# Fitting a helical minibinder to a lipoyl-binding domain

How does a helix grip a surface that mixes acidic side chains, exposed backbone and greasy patches? Polar groups need partners to replace the water they shed, while hydrophobic ones need a close fit. That was the problem posed by this site on a lipoyl-binding domain-containing protein from Bacillus taeanensis.

Target sequence: MKQVIEALYSPCHGKVEEVYVKLGAYVYEWEKLFVIRTTEQIEEVSIGISGKISKLNIQKGDIVNPDMILAELEDDFVISGSD

Starting 94-residue minibinder: DEEDEELTEEEQKFIETLQNIVAKEVKEGEKIADSDASKATLIMALIKLIMLMKMLRRIVQIFMVQGKKALVKRLKRFLKMLKKVARRILKKLQ

This is the structural model for those sequences.
Amino acid sequence: MKQVIEALYSPCHGKVEEVYVKLGAYVYEWEKLFVIRTTEQIEEVSIGISGKISKLNIQKGDIVNPDMILAELEDDFVISGSD
Amino acid sequence: DEEDEELTEEEQKFIETLQNIVAKEVKEGEKIADSDASKATLIMALIKLIMLMKMLRRIVQIFMVQGKKALVKRLKRFLKMLKKVARRILKKLQ
């Protein structure tokens, strides 16, 4: 079975204020990955998988919208916590 | 992430509908995982679960922006249920 890739889309229109991860980094389920500033508030972006960042399409200062893929992750299918 | 938020009637109906869909997919996936299914059947079952989980993760993302903490908590539980079945199928493919 080849790698299962999950695309992380932007949840909103805004400007990328922070990027906490780099290409190749391992991330945990629901970990804060990006911060996007909208006109009204700051939105923390996470995804419900753990695994390796295989593609990172954005950097601080970029303008994003819900049609854009911010990153791609290799899903390792680890279930978080002791559950 | 507090439990003093309550779901509206509309939100509760949405969750009940989604719970029924998730329960059906979990049951079907478990049946396939417990069977002597072909590799092709296992792959198709896994793809179906992955697509459902991708859809749910997108919905969670949207509700997070809306501050819908109670909905997010319920949807995360559904994702965990689906992931457990997907993981069983994936192990059979290894």
């Amino acid at each position: 079975m080849k790698q299962v890739i999950e695309a992380l889309y932007s949840p909103c229109h805004g400007k990328v204020e922070e990027v906490y991860v780099k290409l190749g980094a391992y991330v945990y389920e629901w970990e804060k990955l990006f911060v996007i500033r909208t006109t009204e508030q700051i939105e923390e972006v996470s995804i419900g998988i753990s695994g390796k960042i295989s593609k990172l399409n954005i950097q601080k200062g970029d303008i994003v919208n819900p049609d854009m893929i911010l990153a791609e992750l290799e899903d390792d299918f680890v279930i978080s916590g002791s559950d | 992430d507090e439990e003093d938020e309550e779901l509206t009637e509309e939100e509760q109906k949405f969750i009940e509908t989604l719970q029924n869909i998730v329960a059906k997919e979990v049951k079907e996936g478990e049946k396939i995982a417990d069977s002597d299914a072909s590799k092709a059947t296992l792959i198709m079952a896994l793809i179906k679960l992955i697509m459902l989980m991708k859809m749910l993760r997108r919905i969670v993302q949207i509700f997070m922006v809306q501050g819908k903490k109670a909905l997010v908590k319920r949807l995360k539980r559904f994702l965990k249920m689906l992931k457990k079945v997907a993981r069983r199928i994936l192990k059979k493919l290894q």

All structures and outcomes here were computed, and none was confirmed by experiment. The binder met the target through helices 2 and 3. Each mutant was built on and compared with the best design so far, called the working design.

## R57I/R58G

Predicted affinity after R57I/R58G stood far below that of the starting design. On helix 2, R57 had formed salt bridges with target E6 and D75, while R58 hydrogen-bonded to the target backbone at S10 and P66. Neither replacement offered a polar side chain, and the mutant could not be placed reliably.

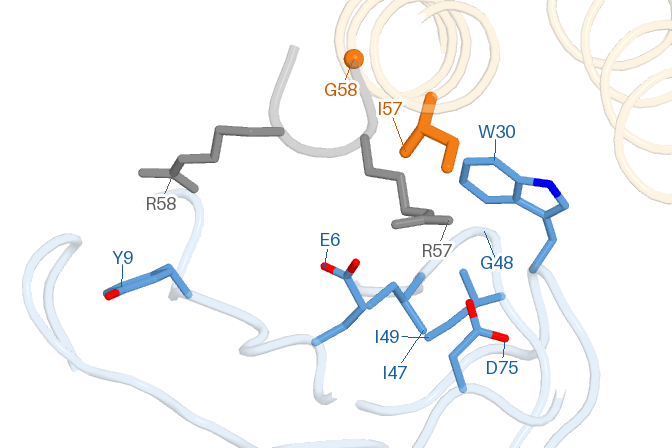
R57I/R58G near target E6, Y9 and D75, with old side chains in gray, new ones in orange and target residues in blue. Throughout, dashed lines are the polar contacts of just the one model drawn; a bond that most other predictions lack is treated as absent in the text.

## L79W

With L79W, the binder was expected to bind far less tightly. L79, on helix 3, had rested against target W30. No dependable binding geometry emerged, perhaps because a bulky indole could not fit where leucine had.

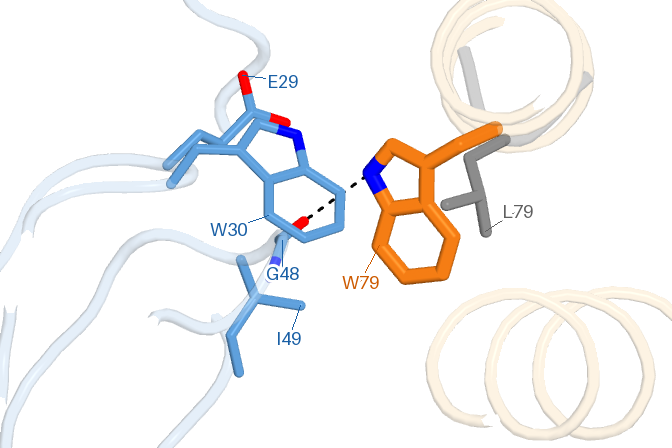
L79W beside target E29, W30 and I49.

## R57K/R58Y

The predicted change in binding for R57K/R58Y was a large decrease. Lysine kept the positive charge that had faced target E6 and D75, and tyrosine replaced the backbone-binding arginine. The pose became uncertain, and the damage could not be assigned to either substitution.

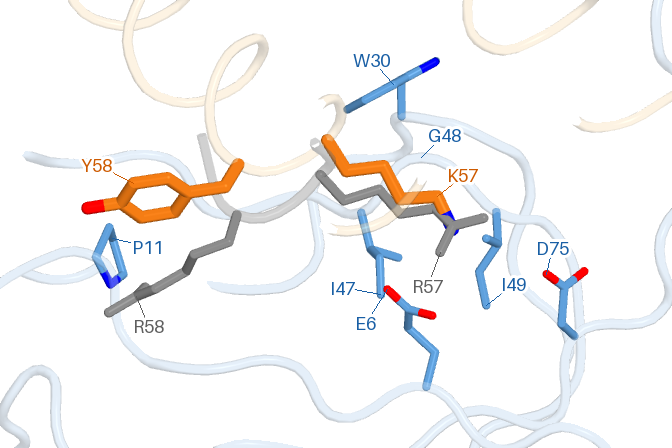
R57K/R58Y with target E6, P11 and D75.

## R57D

For the binder carrying R57D, modelled association was strongly disfavored relative to the working design. Changing this residue alone left no convincing complex. A short, negative side chain would probably repel target E6 and D75, which arginine had attracted.

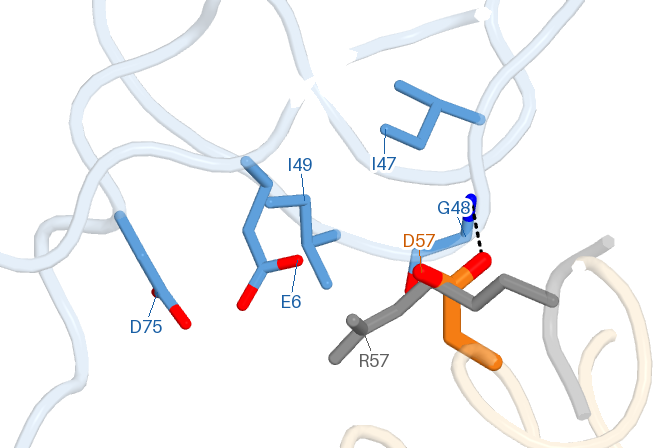
R57D near target E6, I49 and D75.

## K54Q/R57H

K54Q/R57H sharply reduced predicted target engagement. K54, on helix 2, had hydrogen-bonded to the backbone of target I5 and lain against target E6, a partner of R57. The mutant found no reliable pose, plausibly because glutamine and a mostly neutral histidine withdrew positive charge from this acidic patch.

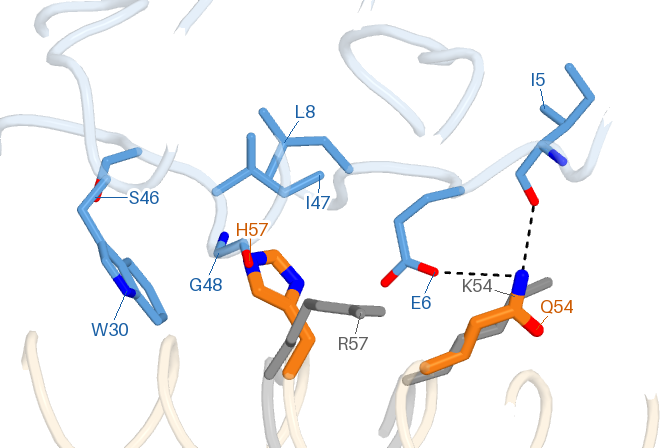
K54Q/R57H with target I5, E6 and G48.

## R58M/Q61H

Computed affinity after R58M/Q61H fell below that of the working design. Q61, on helix 2, had bonded to the backbone of target Y9 and touched target P11. H61 only grazed target E44, and M58 held no lasting contact. Binder K54 lost its backbone bond and V65 its packing, suggesting that the helix had shifted.

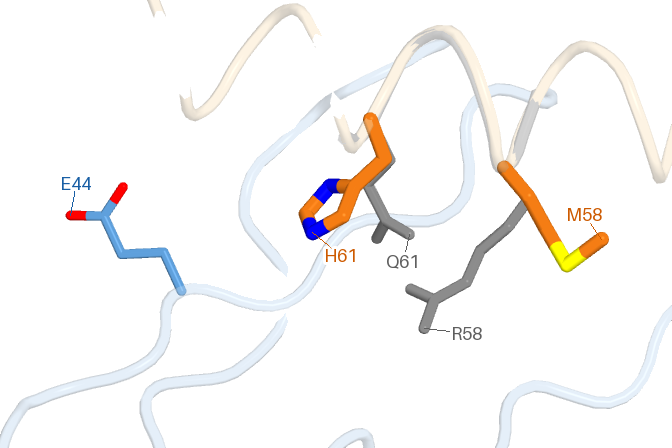
R58M/Q61H near target E44, with the old binder laid onto the new pose.

## M64Q/K84Y

With M64Q/K84Y, the binder was expected to bind about as tightly as before. On helix 2, Q64 only brushed target W30, where methionine had packed, along with target E43 and S46. On helix 3, Y84 leaned on target I79 just as lysine had. The pair was not kept.

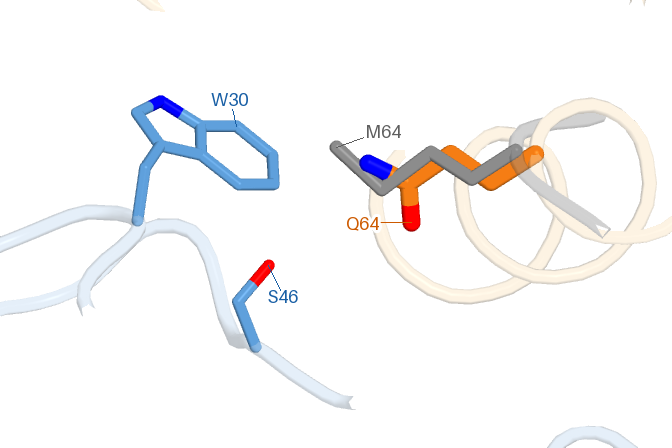
M64Q beside target W30 and S46.

## K54H/Q61A

K54H/Q61A brought a decrease in predicted binding. H54 hydrogen-bonded to target E6 instead of the I5 backbone, while A61 gave up the bond to target Y9 and scarcely reached P11. Binder R58 gained packing against target Y9 but lost its bond to S10. The missing backbone bonds may have outweighed the gains.

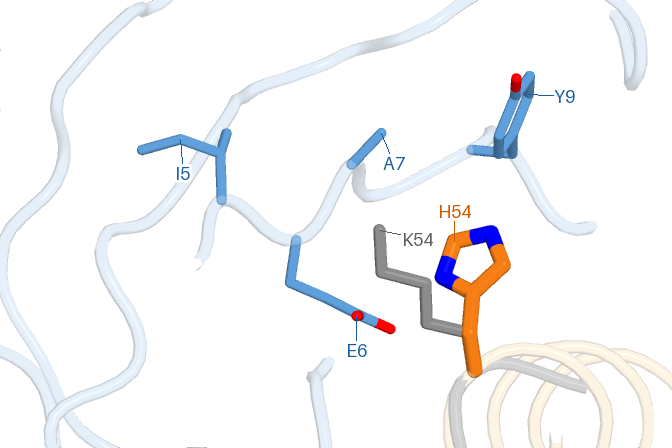
K54H with target I5, E6 and Y9.

## K83R

For the binder carrying K83R, modelled association was favored over the working design. On helix 3, lysine had paired with target E29. Arginine instead formed salt bridges with target D75 and D76, reached I49 and kept the bond to the V78 backbone. Its broad guanidinium group probably suited the adjacent aspartates. Binder K54 also gained a salt bridge with target E6, and this mutant became the working design.

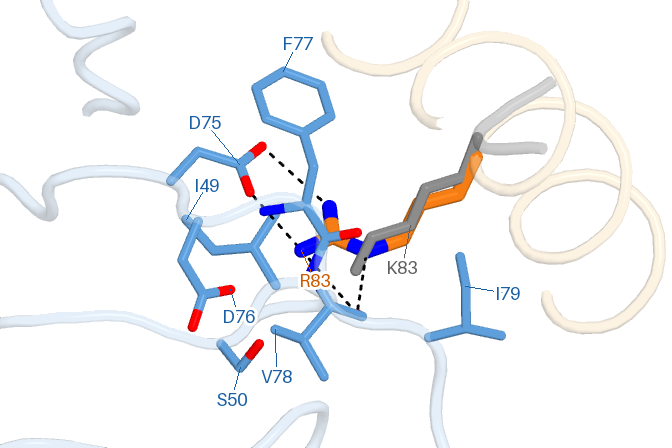
K83R among target I49, D75, D76 and V78.

## L46F/V65Y

L46F/V65Y improved predicted target engagement. On helix 2, F46 extended leucine's contact with target M1 to V4 and F77. Farther along, V65 had touched target P11 and E43, whereas Y65 lay against target C12, T38, Q41 and E43, with a backbone hydrogen bond to Q41. Either ring may have helped by covering more surface, and both were carried forward.

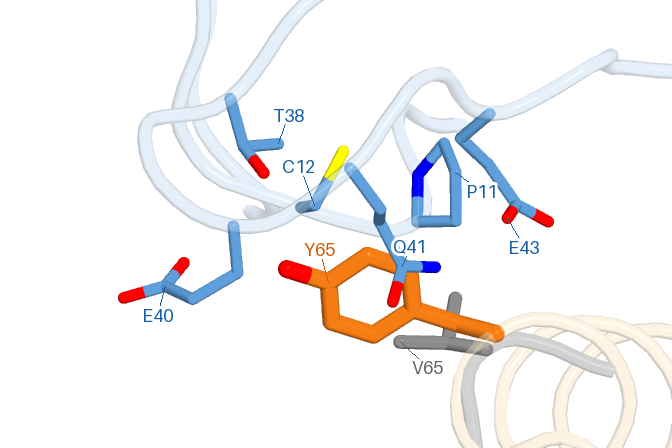
V65Y with target C12, T38, Q41 and E43.

## R57K/R58A

Predicted affinity after R57K/R58A stood far below that of the new working design. No trustworthy pose remained. Alanine could not replace R58's bonds to the target backbone, and keeping a positive charge at binder position 57 was not enough to rescue the pair.

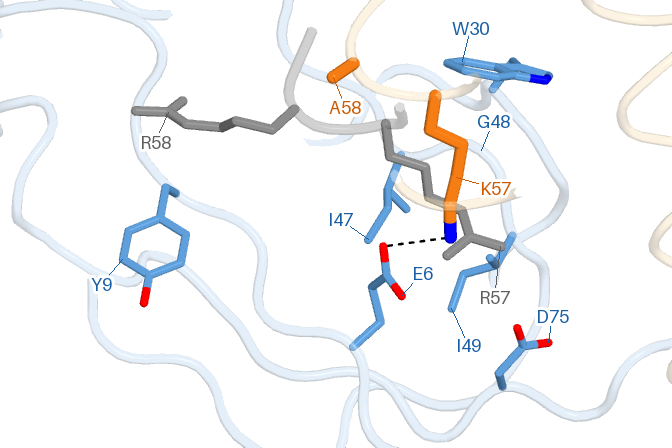
R57K/R58A near target E6, Y9 and D75.

## Q61G

With Q61G, the binder was expected to bind much less tightly. The bond to the backbone of target Y9 vanished, as did that between binder R58 and target S10. Glutamine therefore seemed to support a shared hydrogen-bond network, although glycine may also have loosened the helix.

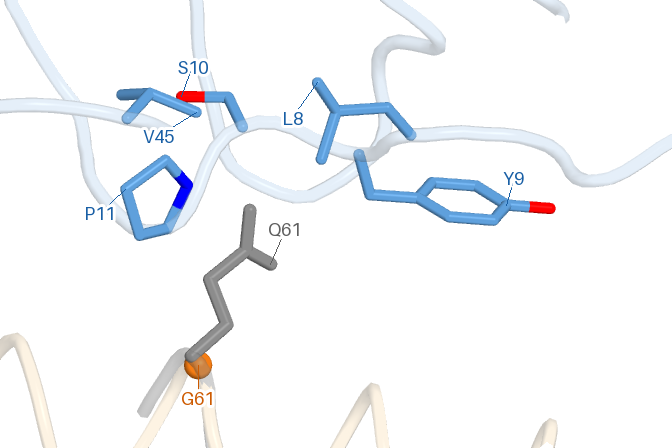
Q61G opposite target Y9, S10 and P11.

## R58Y/L90A

The computed change in binding for R58Y/L90A was a steep drop. Y58 kept none of arginine's hold on target Y9, S10 and P66, and A90, on helix 3, lost leucine's contact with target F77. Binder Q61 switched its backbone partner from target Y9 to S46, hinting at a wider rearrangement.

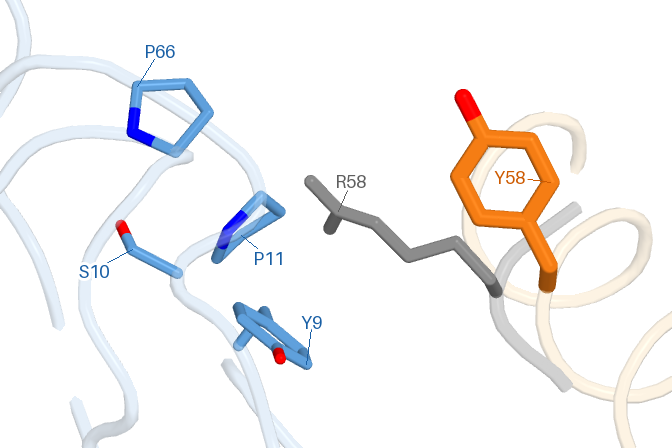
R58Y with target Y9, S10 and P66.

## Y65V/R83K

For the binder carrying Y65V/R83K, predicted association was strongly disfavored. Both positions returned to their starting residues: V65 gave up target C12, T38 and Q41, and K83 left target D75 and D76 for E29. This agreed with the earlier gain from K83R, without isolating tyrosine's share.

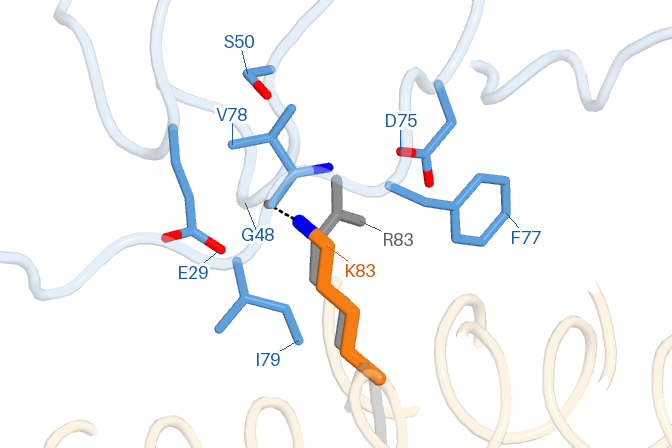
R83K near target E29, D75 and F77.

## R57M

R57M greatly reduced modelled target engagement. Methionine still nestled against target E6 and I49 but could not form the salt bridges to E6 and D75. Binder R83 also lost target D76 and F77. A long hydrophobic chain was apparently no substitute for arginine's charged tip.

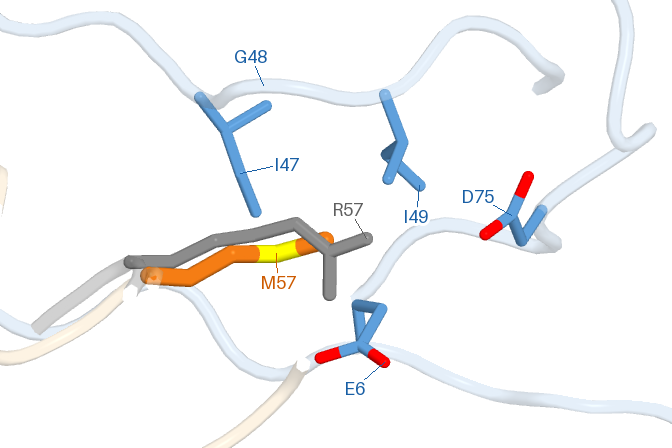
R57M among target E6, I47, I49 and D75.

## Q94N

Predicted affinity after Q94N was about level with that of the working design. The binder's last residue had made no stable contact, and asparagine merely skimmed target M1, which gained a contact with binder L90 and lost one with I43. The substitution was not retained.

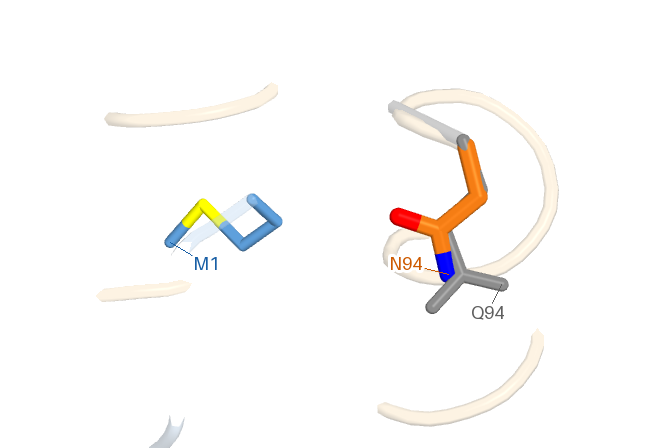
Q94N near target M1.

## Q61E/R87Q

With Q61E/R87Q, the binder was expected to bind far more weakly. On helix 3, Q87 preserved arginine's bond to the backbone of target F77 but lost I79. E61 disengaged, and binder K54 and R58 lost backbone bonds too. One likely contributor was that glutamate lacks glutamine's hydrogen-bond donor.

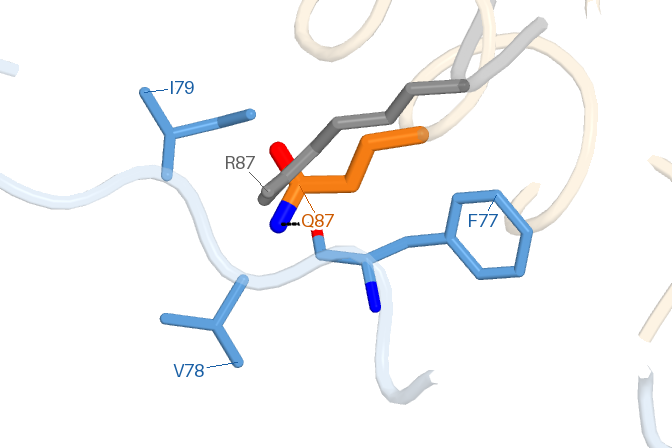
R87Q beside target F77, V78 and I79.

## K54R/M64K

K54R/M64K produced an increase in predicted binding. R54 kept lysine's bond to the target I5 backbone and its salt bridge with E6, while adding packing against E6. Binder M64 had by now made only glancing contacts, whereas K64 formed a salt bridge with target E43 and bonded to the E44 backbone. These additions plausibly helped, though their separate effects were unknown. Both substitutions were kept.

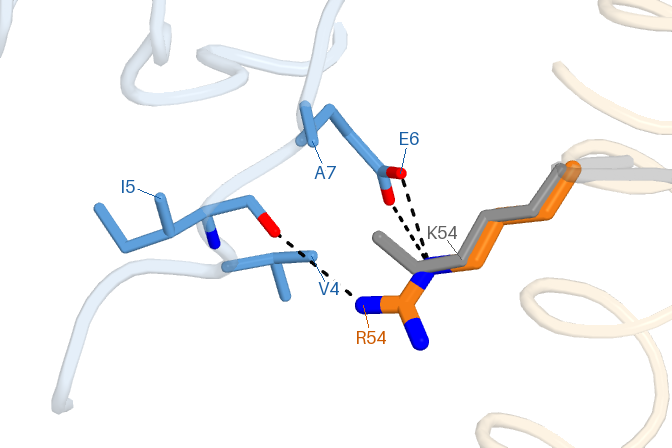
K54R with target V4, I5 and E6.

## R58K/K80N

For the binder carrying R58K/K80N, computed association was heavily disfavored. K58 kept arginine's charge but none of its steady contacts, and binder R54 and Q61 lost their backbone bonds. On helix 3, N80 bonded to target S82 in place of the S80 and G81 backbone. Arginine's shape probably mattered at position 58, though K80N may have contributed.

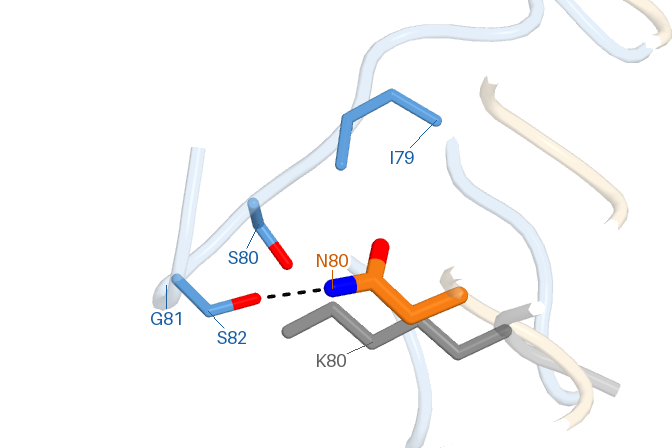
K80N near target S80, G81 and S82.

## The final design: L46F/K54R/M64K/V65Y/K83R

The best design overall combined K83R, L46F/V65Y and K54R/M64K. It was predicted to bind far better than the start, with a confidently modelled interface.

Final sequence: DEEDEELTEEEQKFIETLQNIVAKEVKEGEKIADSDASKATLIMAFIKLIMLMRMLRRIVQIFKYQGKKALVKRLKRFLKMLRKVARRILKKLQ

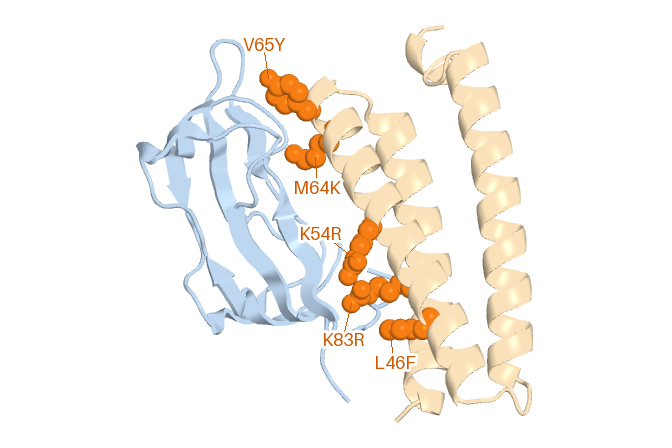
The whole final complex, with the target in pale blue, the binder in pale orange and side chains that differ from the start as orange spheres.

## What this target wants from a binder

The predictions favored a polar core on helix 2: arginine at 57 facing target E6, arginine at 58 bonding to the target backbone at S10 and P66, and glutamine at 61 bonding to that of Y9. Single substitutions supported positions 57 and 61. Position 58 was changed only in pairs, all of which fared worse.

Around this core, they favored long, positive side chains beside acids, with R83 at target D75 and D76 and, tested together, R54 at target E6 and K64 at target E43. The aromatic pair F46 and Y65 extended the packing. Binder I50 and L90 covered target F77, and V60 and L79 met target W30.

The changes to avoid, by these predictions, were removing or reversing the charge at 57, dropping the amide at 61, treating lysine as interchangeable with arginine, and putting tryptophan in place of leucine at 79.